Scientist: The starting design is a 94-residue minibinder against a bacterial toxin.

The target sequence: MLDFEEVINADFECSEEKNDWLKRTRRLSFEGAVRHIRQREILDADDHPNQERYPGQVMIVVNIENYAHLVPAVKTGSGYFLKTVIPSRKATRDYLR

The starting binder: MEYRVVVKKSKIKRVLEEVAKELEREGYIVKIRGLPSDSRTITIKVKPRKGSSFNIVVLKVERLSGDIYYVEGIAKKSARELAEKIFERLRAAQ

Modelled complex:
Amino acid sequence: MLDFEEVINADFECSEEKNDWLKRTRRLSFEGAVRHIRQREILDADDHPNQERYPGQVMIVVNIENYAHLVPAVKTGSGYFLKTVIPSRKATRDYLR
Amino acid sequence: MEYRVVVKKSKIKRVLEEVAKELEREGYIVKIRGLPSDSRTITIKVKPRKGSSFNIVVLKVERLSGDIYYVEGIAKKSARELAEKIFERLRAAQ
């Protein structure tokens, strides 16, 4: 059985350019996703389901306003580099409905 | 069945470990996330060894007093059998 504490307390890095894109296009941000992770709104964290395309990546699933979001990330020394934030209808059904 | 129960914290861990062991003996892959810390969410995922997707049960947990916890389960229809297995044991007398 695995604990969420490592992810909740991790250092997070991201691309500033991607963050700007998230804000403009999806009205999301990495700081918003991190805030929800730190508030223990994490639903799951596991290896990325597609290791062939995304080797060594993890998938963090976080609840934001009663909707599940996928946060693919790459492990770093003391934390994670966040790749993006994706609202997911399927994850919402799987984890919240 | 309503997926709501009040139990001791230790019973949650025991039941999930028992269910996991039984399913693993039957050839399933079982992943449990959110234990043993003070997580507000425990996620149980089960799939056949060669299956492509997990059946998922999410337990929302809330401490009521001392070691007594309120547990509410969320599971879509395809995960109903897993949720019922977990809650039948959480409700059992021991």

How does it sit?

Colleague: The binder's strands and loops lie against the target's N-terminus, its R40 to D46 stretch and its C-terminal end. The structures and effects on binding are all computed, not measured, and may be mistaken.

Scientist: Take K31E. The binder's K31, on strand 2, forms a salt bridge with target D46.

Colleague: The mutant ranks far lower, with no reliable placement on the target. Facing an aspartate with another negative charge probably turns attraction into repulsion.

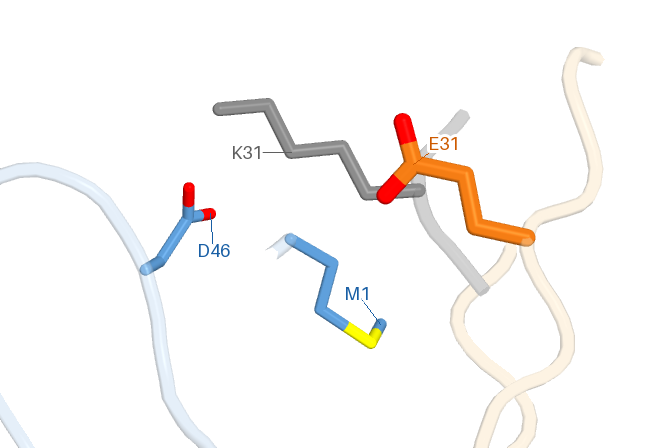
K31E near target M1 and D46, with the old side chain gray, the new one orange and target residues blue. Dashes in these pictures mark polar contacts in a single prediction; the discussion ignores those that don't recur across predictions.

Scientist: What about A75Y, at a loop alanine that grazes target R97?

Colleague: Predicted affinity falls. Tyrosine also only grazes R97, and binder K45 stops packing against target D44, so the added bulk seems to earn nothing.

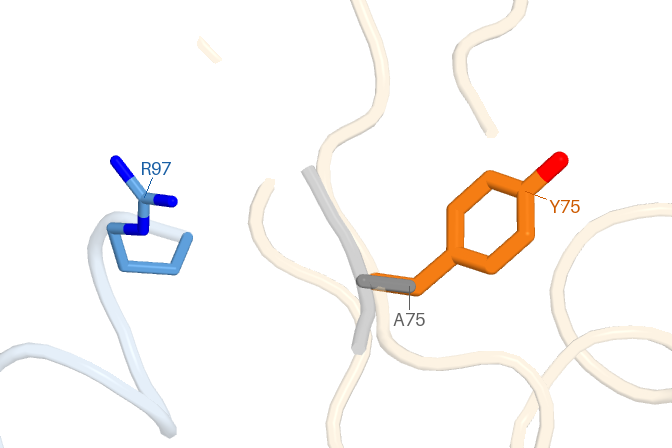
A75Y beside target R97.

Scientist: R33F changes a strand 2 arginine that lies against target L2 and F4, hydrogen-bonds to the A45 backbone and pairs with D46.

Colleague: The modelled interface improves, and this becomes the parent sequence. Phenylalanine nestles among target M1, F4, I42, L43, D44 and A45. Covering this largely nonpolar patch apparently outweighs losing the arginine's polar bonds and binder I32's backbone bond to target L2.

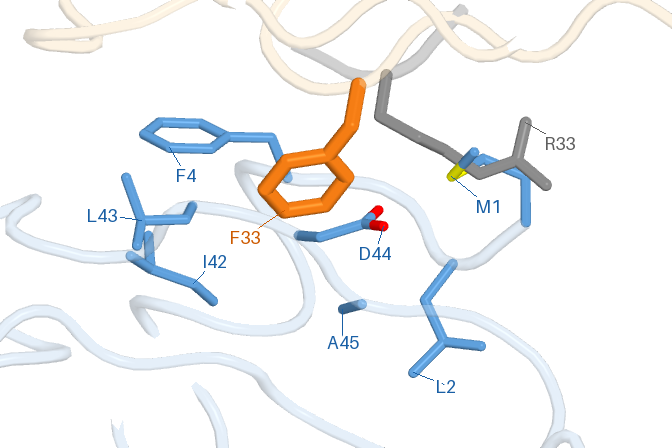
R33F among target M1, L2, F4 and I42 to A45.

Scientist: And K31T? The lysine now rests against target M1 as well as pairing with D46.

Colleague: That mutant is predicted to bind much more weakly. Threonine keeps M1 but loses D46, suggesting that merely avoiding a negative charge is not enough.

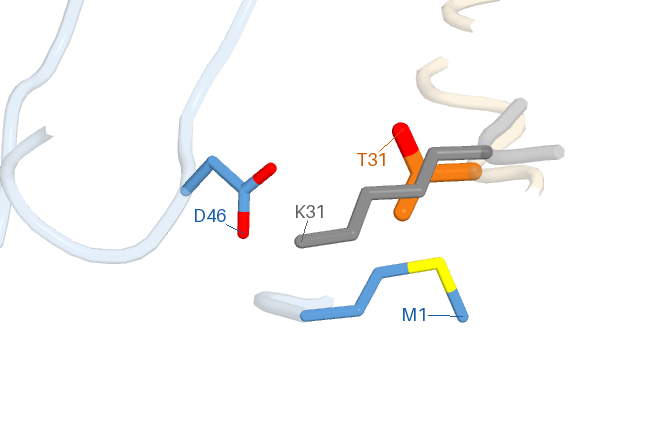
K31T with target M1 and D46.

Scientist: F33V replaces the ring lying between target M1, F4 and I42 to A45.

Colleague: The calculation strongly disfavors it. Valine reaches only F4, and is probably too short to span the patch.

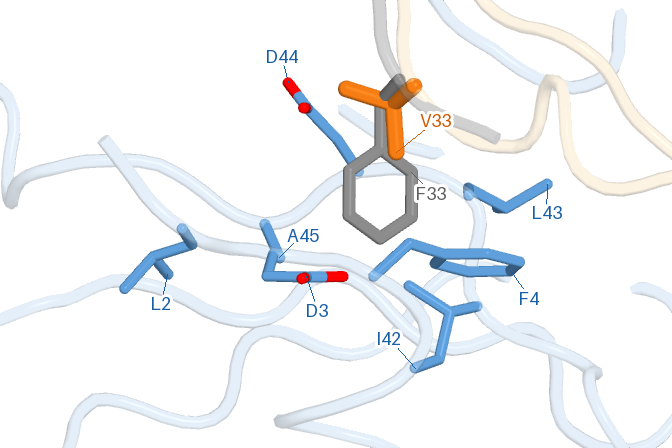
F33V near target F4 and I42 to A45.

Scientist: Suppose K31V and F33I come together, replacing the partner of target D46 and that same ring.

Colleague: Predicted affinity drops sharply, and no dependable binding arrangement emerges. Both the charge and the flat ring are gone, so the blame can't be divided.

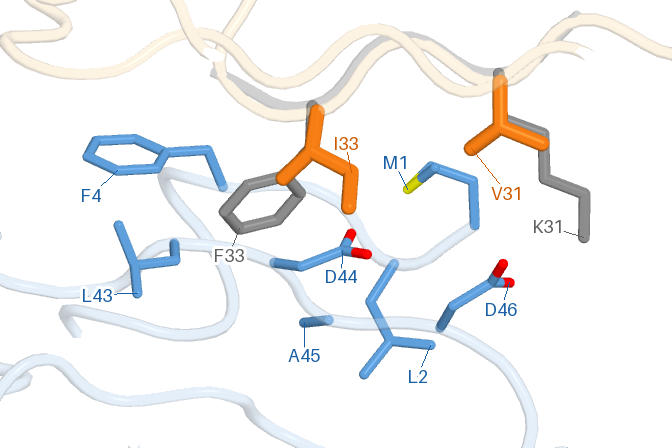
K31V and F33I laid onto the parent's pose, near target M1, F4 and D46.

Scientist: How does F33A fare, with a methyl group where the ring meets target F4 and its neighbors?

Colleague: It ranks lower, though less drastically than valine. Alanine touches target M1 and F4, while binder T43 and K45 pick up M1. That rearrangement may partly compensate, so size alone doesn't set the order.

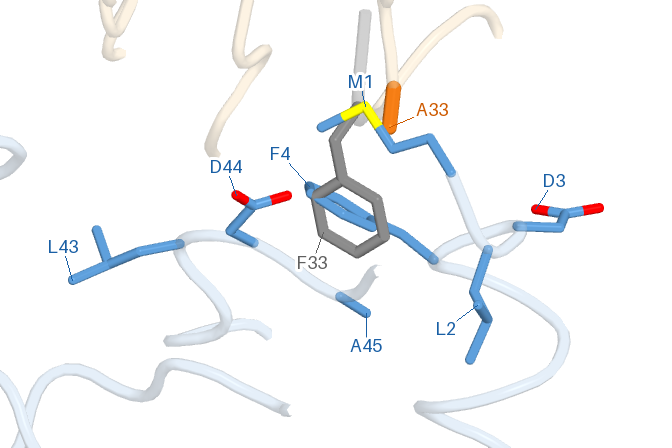
F33A near target M1, F4 and L43 to A45.

Scientist: Next is K31Y with T41M. The lysine pairs with target D46, and the strand 3 threonine brushes target I42 and L43.

Colleague: The modelled interface deteriorates. Methionine settles against L43, but tyrosine holds only M1. The missing salt bridge is a likely cause, though methionine's own effect isn't isolated.

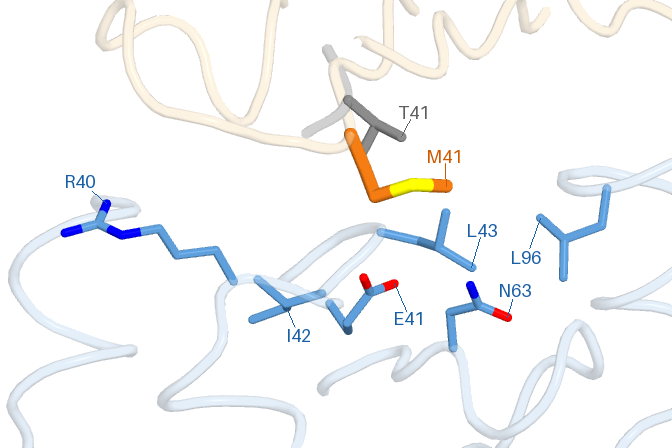
T41M beside target I42 and L43.

Scientist: K76Y alters a loop lysine that is salt-bridged to target D94.

Colleague: This mutant ranks much lower, and the binder shifts position. Tyrosine just skims target R93, D94 and R97. The charge pair may help hold this end in register.

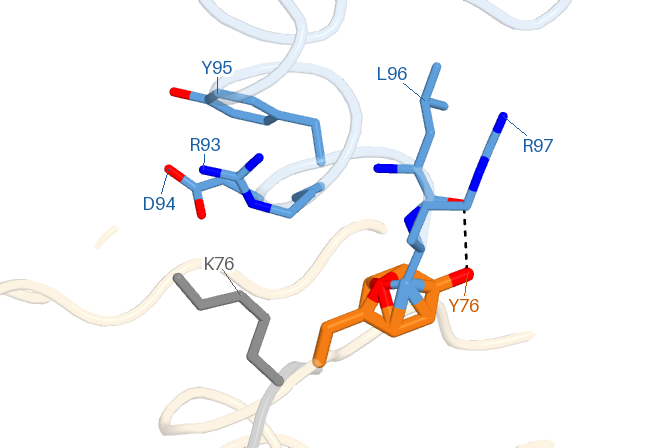
K76Y alongside target R93 to R97.

Scientist: Consider K45A with I74T. K45, on strand 3, pairs with target D44 and D46, while I74, on strand 5, leans on target L96 and R97.

Colleague: The pair is heavily disfavored by the calculation, leaving the placement uncertain. Losing either the charge or the nonpolar surface could be responsible.

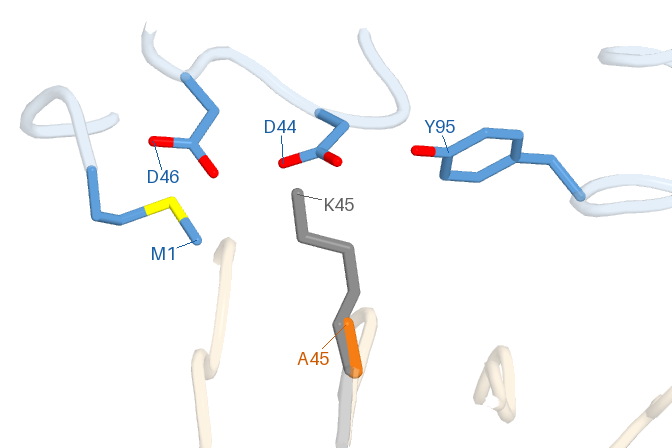
K45A laid onto the parent's pose, near target D44 and D46.

Scientist: What of F33V with I56L? The ring covers the patch by target F4, and the strand 4 isoleucine touches target Y95.

Colleague: Predicted binding is far weaker, without a trustworthy pose. F33V is already very costly alone, so this says little about leucine.

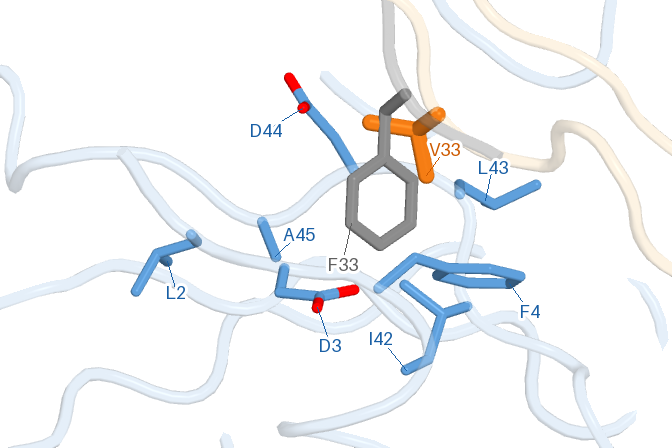
F33V facing target F4 and I42 to A45.

Scientist: Now I32T with D38E. The strand 2 isoleucine hardly reaches target M1, and the loop aspartate lies against target R40.

Colleague: Predicted affinity rises, and both mutations enter the parent sequence. Threonine remains marginal at M1. Glutamate forms a salt bridge and a backbone hydrogen bond with target R40 and packs against F4, despite the like charge of E5 nearby. Its longer reach plausibly helps, but neither mutation appears alone.

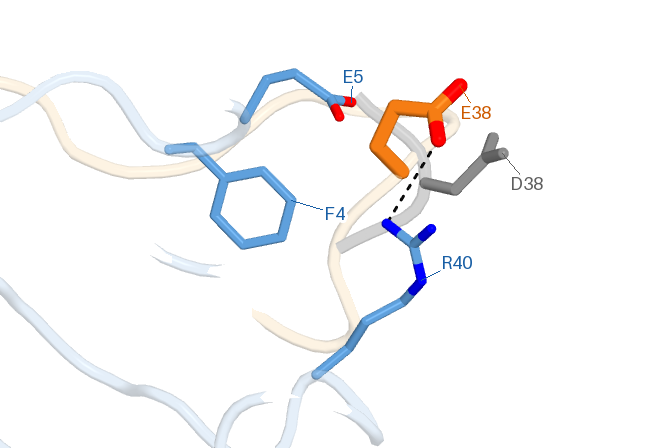
D38E with target F4, E5 and R40.

Scientist: V58W and I74Y put aromatics on strands 4 and 5, where valine meets target Y95 and isoleucine meets L96 and R97.

Colleague: The modelled interface deteriorates badly, with no convincing docked position. One or both rings may be too bulky beside the target's C-terminus.

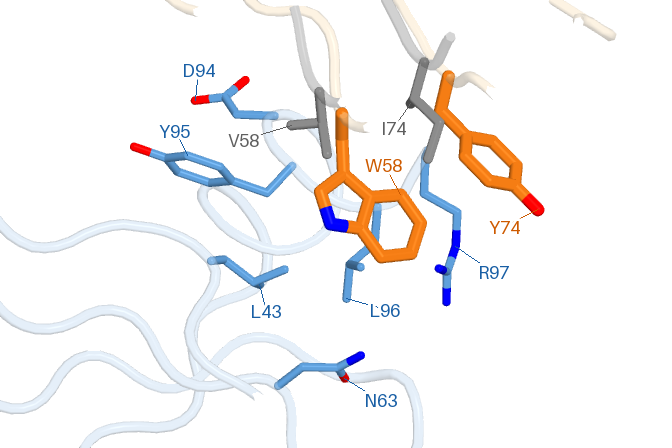
V58W and I74Y near target Y95, L96 and R97.

Scientist: And R40L? This binder loop arginine hydrogen-bonds to the target's Q39 backbone and rests on the target's R40 and E41.

Colleague: The ranking is essentially unchanged, and the parent keeps arginine. Leucine preserves the packing without the hydrogen bond, which suggests that bond adds little.

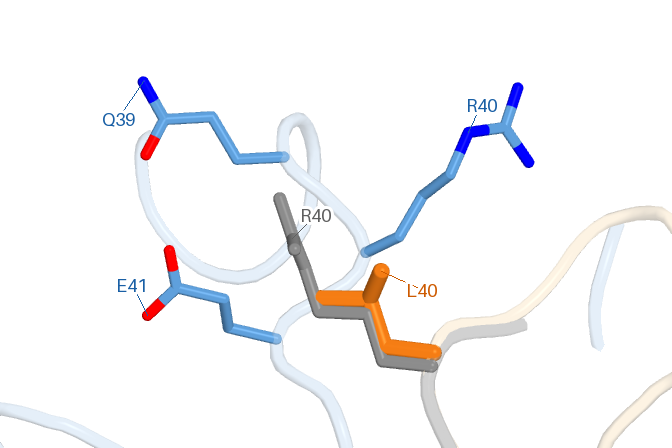
Binder R40L beside target Q39, R40 and E41.

Scientist: Take K31Y with E38N, at the residues that pair with target D46 and R40, respectively.

Colleague: The mutant is predicted to bind far more weakly. Tyrosine contacts only target M1, and asparagine scarcely meets R40. Both salt bridges vanish, and each loss may contribute.

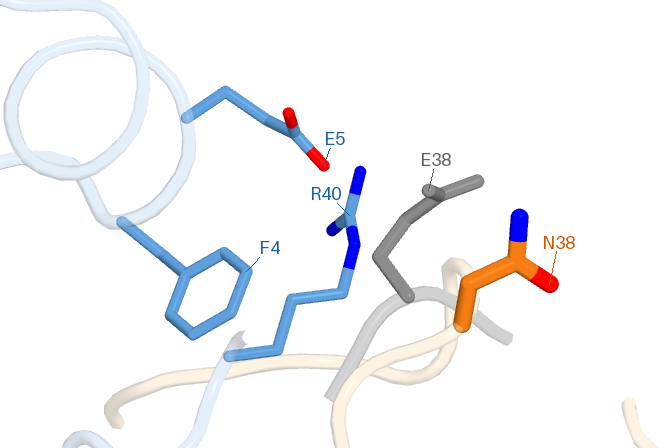
E38N near target F4, E5 and R40.

Scientist: What if those same partners of target D46 and R40 change through K31Q and E38D?

Colleague: Predicted affinity falls steeply. Glutamine retains only target M1. Aspartate keeps the backbone bond to R40 but loses the salt bridge and F4, probably for lack of length. Its share of the drop is unclear, since K31 changes too.

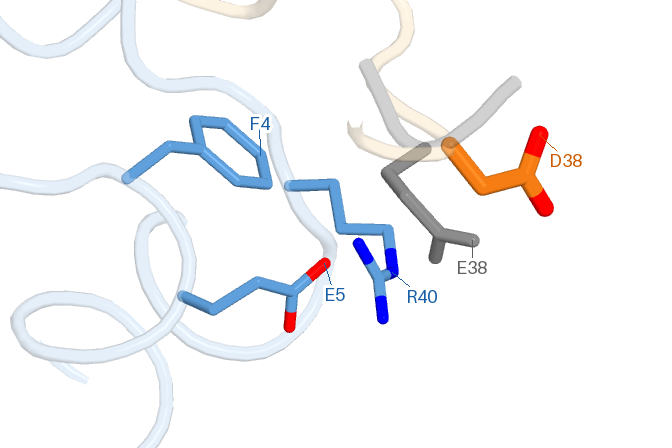
E38D with target F4, E5 and R40.

Scientist: K31L puts a nonpolar chain where lysine lies against target M1 and D46.

Colleague: It ranks far below the parent. Leucine makes only glancing contact with either, so hydrophobicity seems no substitute for reach and positive charge.

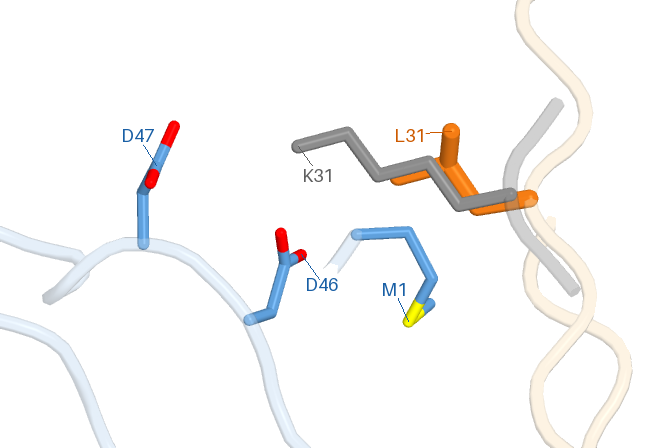
K31L near target M1, D46 and D47.

Scientist: How about K31E with F33M, changing the link to target D46 and the ring by target F4?

Colleague: The calculation strongly disfavors them and finds no settled pose. K31E does that alone in the starting design, so methionine can't be judged.

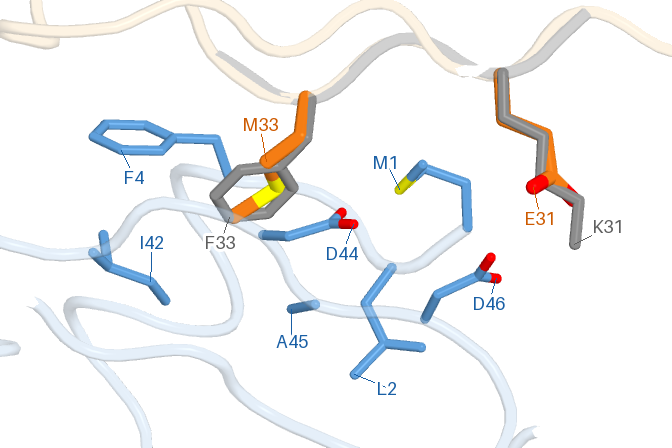
K31E and F33M laid onto the parent's pose, near target M1, F4 and D46.

Scientist: F33Y adds a hydroxyl to the ring among target M1, F4 and I42 to A45.

Colleague: The mutant ranks much lower. Tyrosine keeps most of those neighbors but loses L43, and binder K31 no longer packs against target D46. The hydroxyl may be awkward to bury, though the contacts don't fully explain so large a drop.

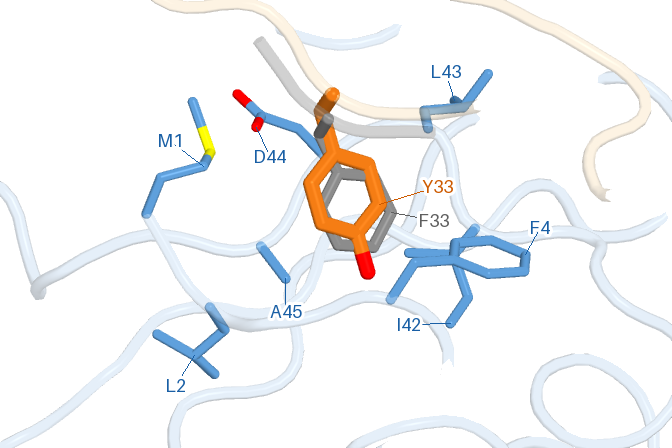
F33Y among target M1, F4 and I42 to A45.

Scientist: Which design comes out best overall?

Colleague: The one carrying I32T, R33F and D38E. It ranks far above the start, with a confidently predicted interface.

Its sequence: MEYRVVVKKSKIKRVLEEVAKELEREGYIVKTFGLPSESRTITIKVKPRKGSSFNIVVLKVERLSGDIYYVEGIAKKSARELAEKIFERLRAAQ

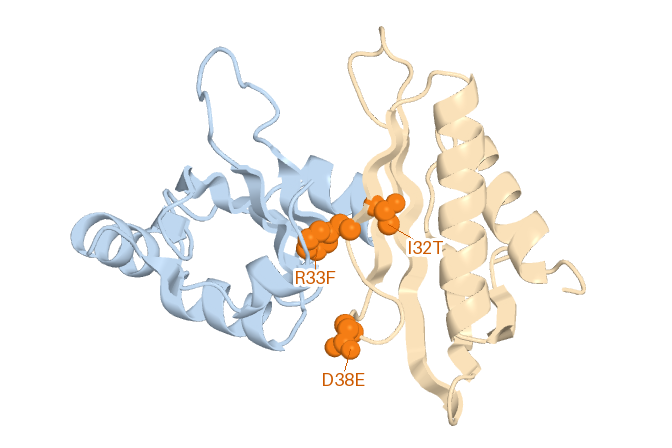
The final complex, with the target pale blue, the binder pale orange and the changed side chains as orange spheres.

Scientist: So what does this target want from a binder?

Colleague: The predictions favor phenylalanine at binder position 33, on the patch formed by target M1, F4 and I42 to A45. Smaller side chains and tyrosine do worse there. They also favor lysine at 31 facing target D46 and at 76 facing target D94.

Other preferences rest on paired mutations and are less certain: lysine at 45 for target D44 and D46, glutamate at 38 for target R40, and modest aliphatic side chains at 56, 58 and 74 against target Y95 to R97. Binder position 40 accepts leucine as readily as arginine. The calculation argues against neutralizing or reversing the charges that face the target's aspartates, and against adding large rings beside its C-terminus.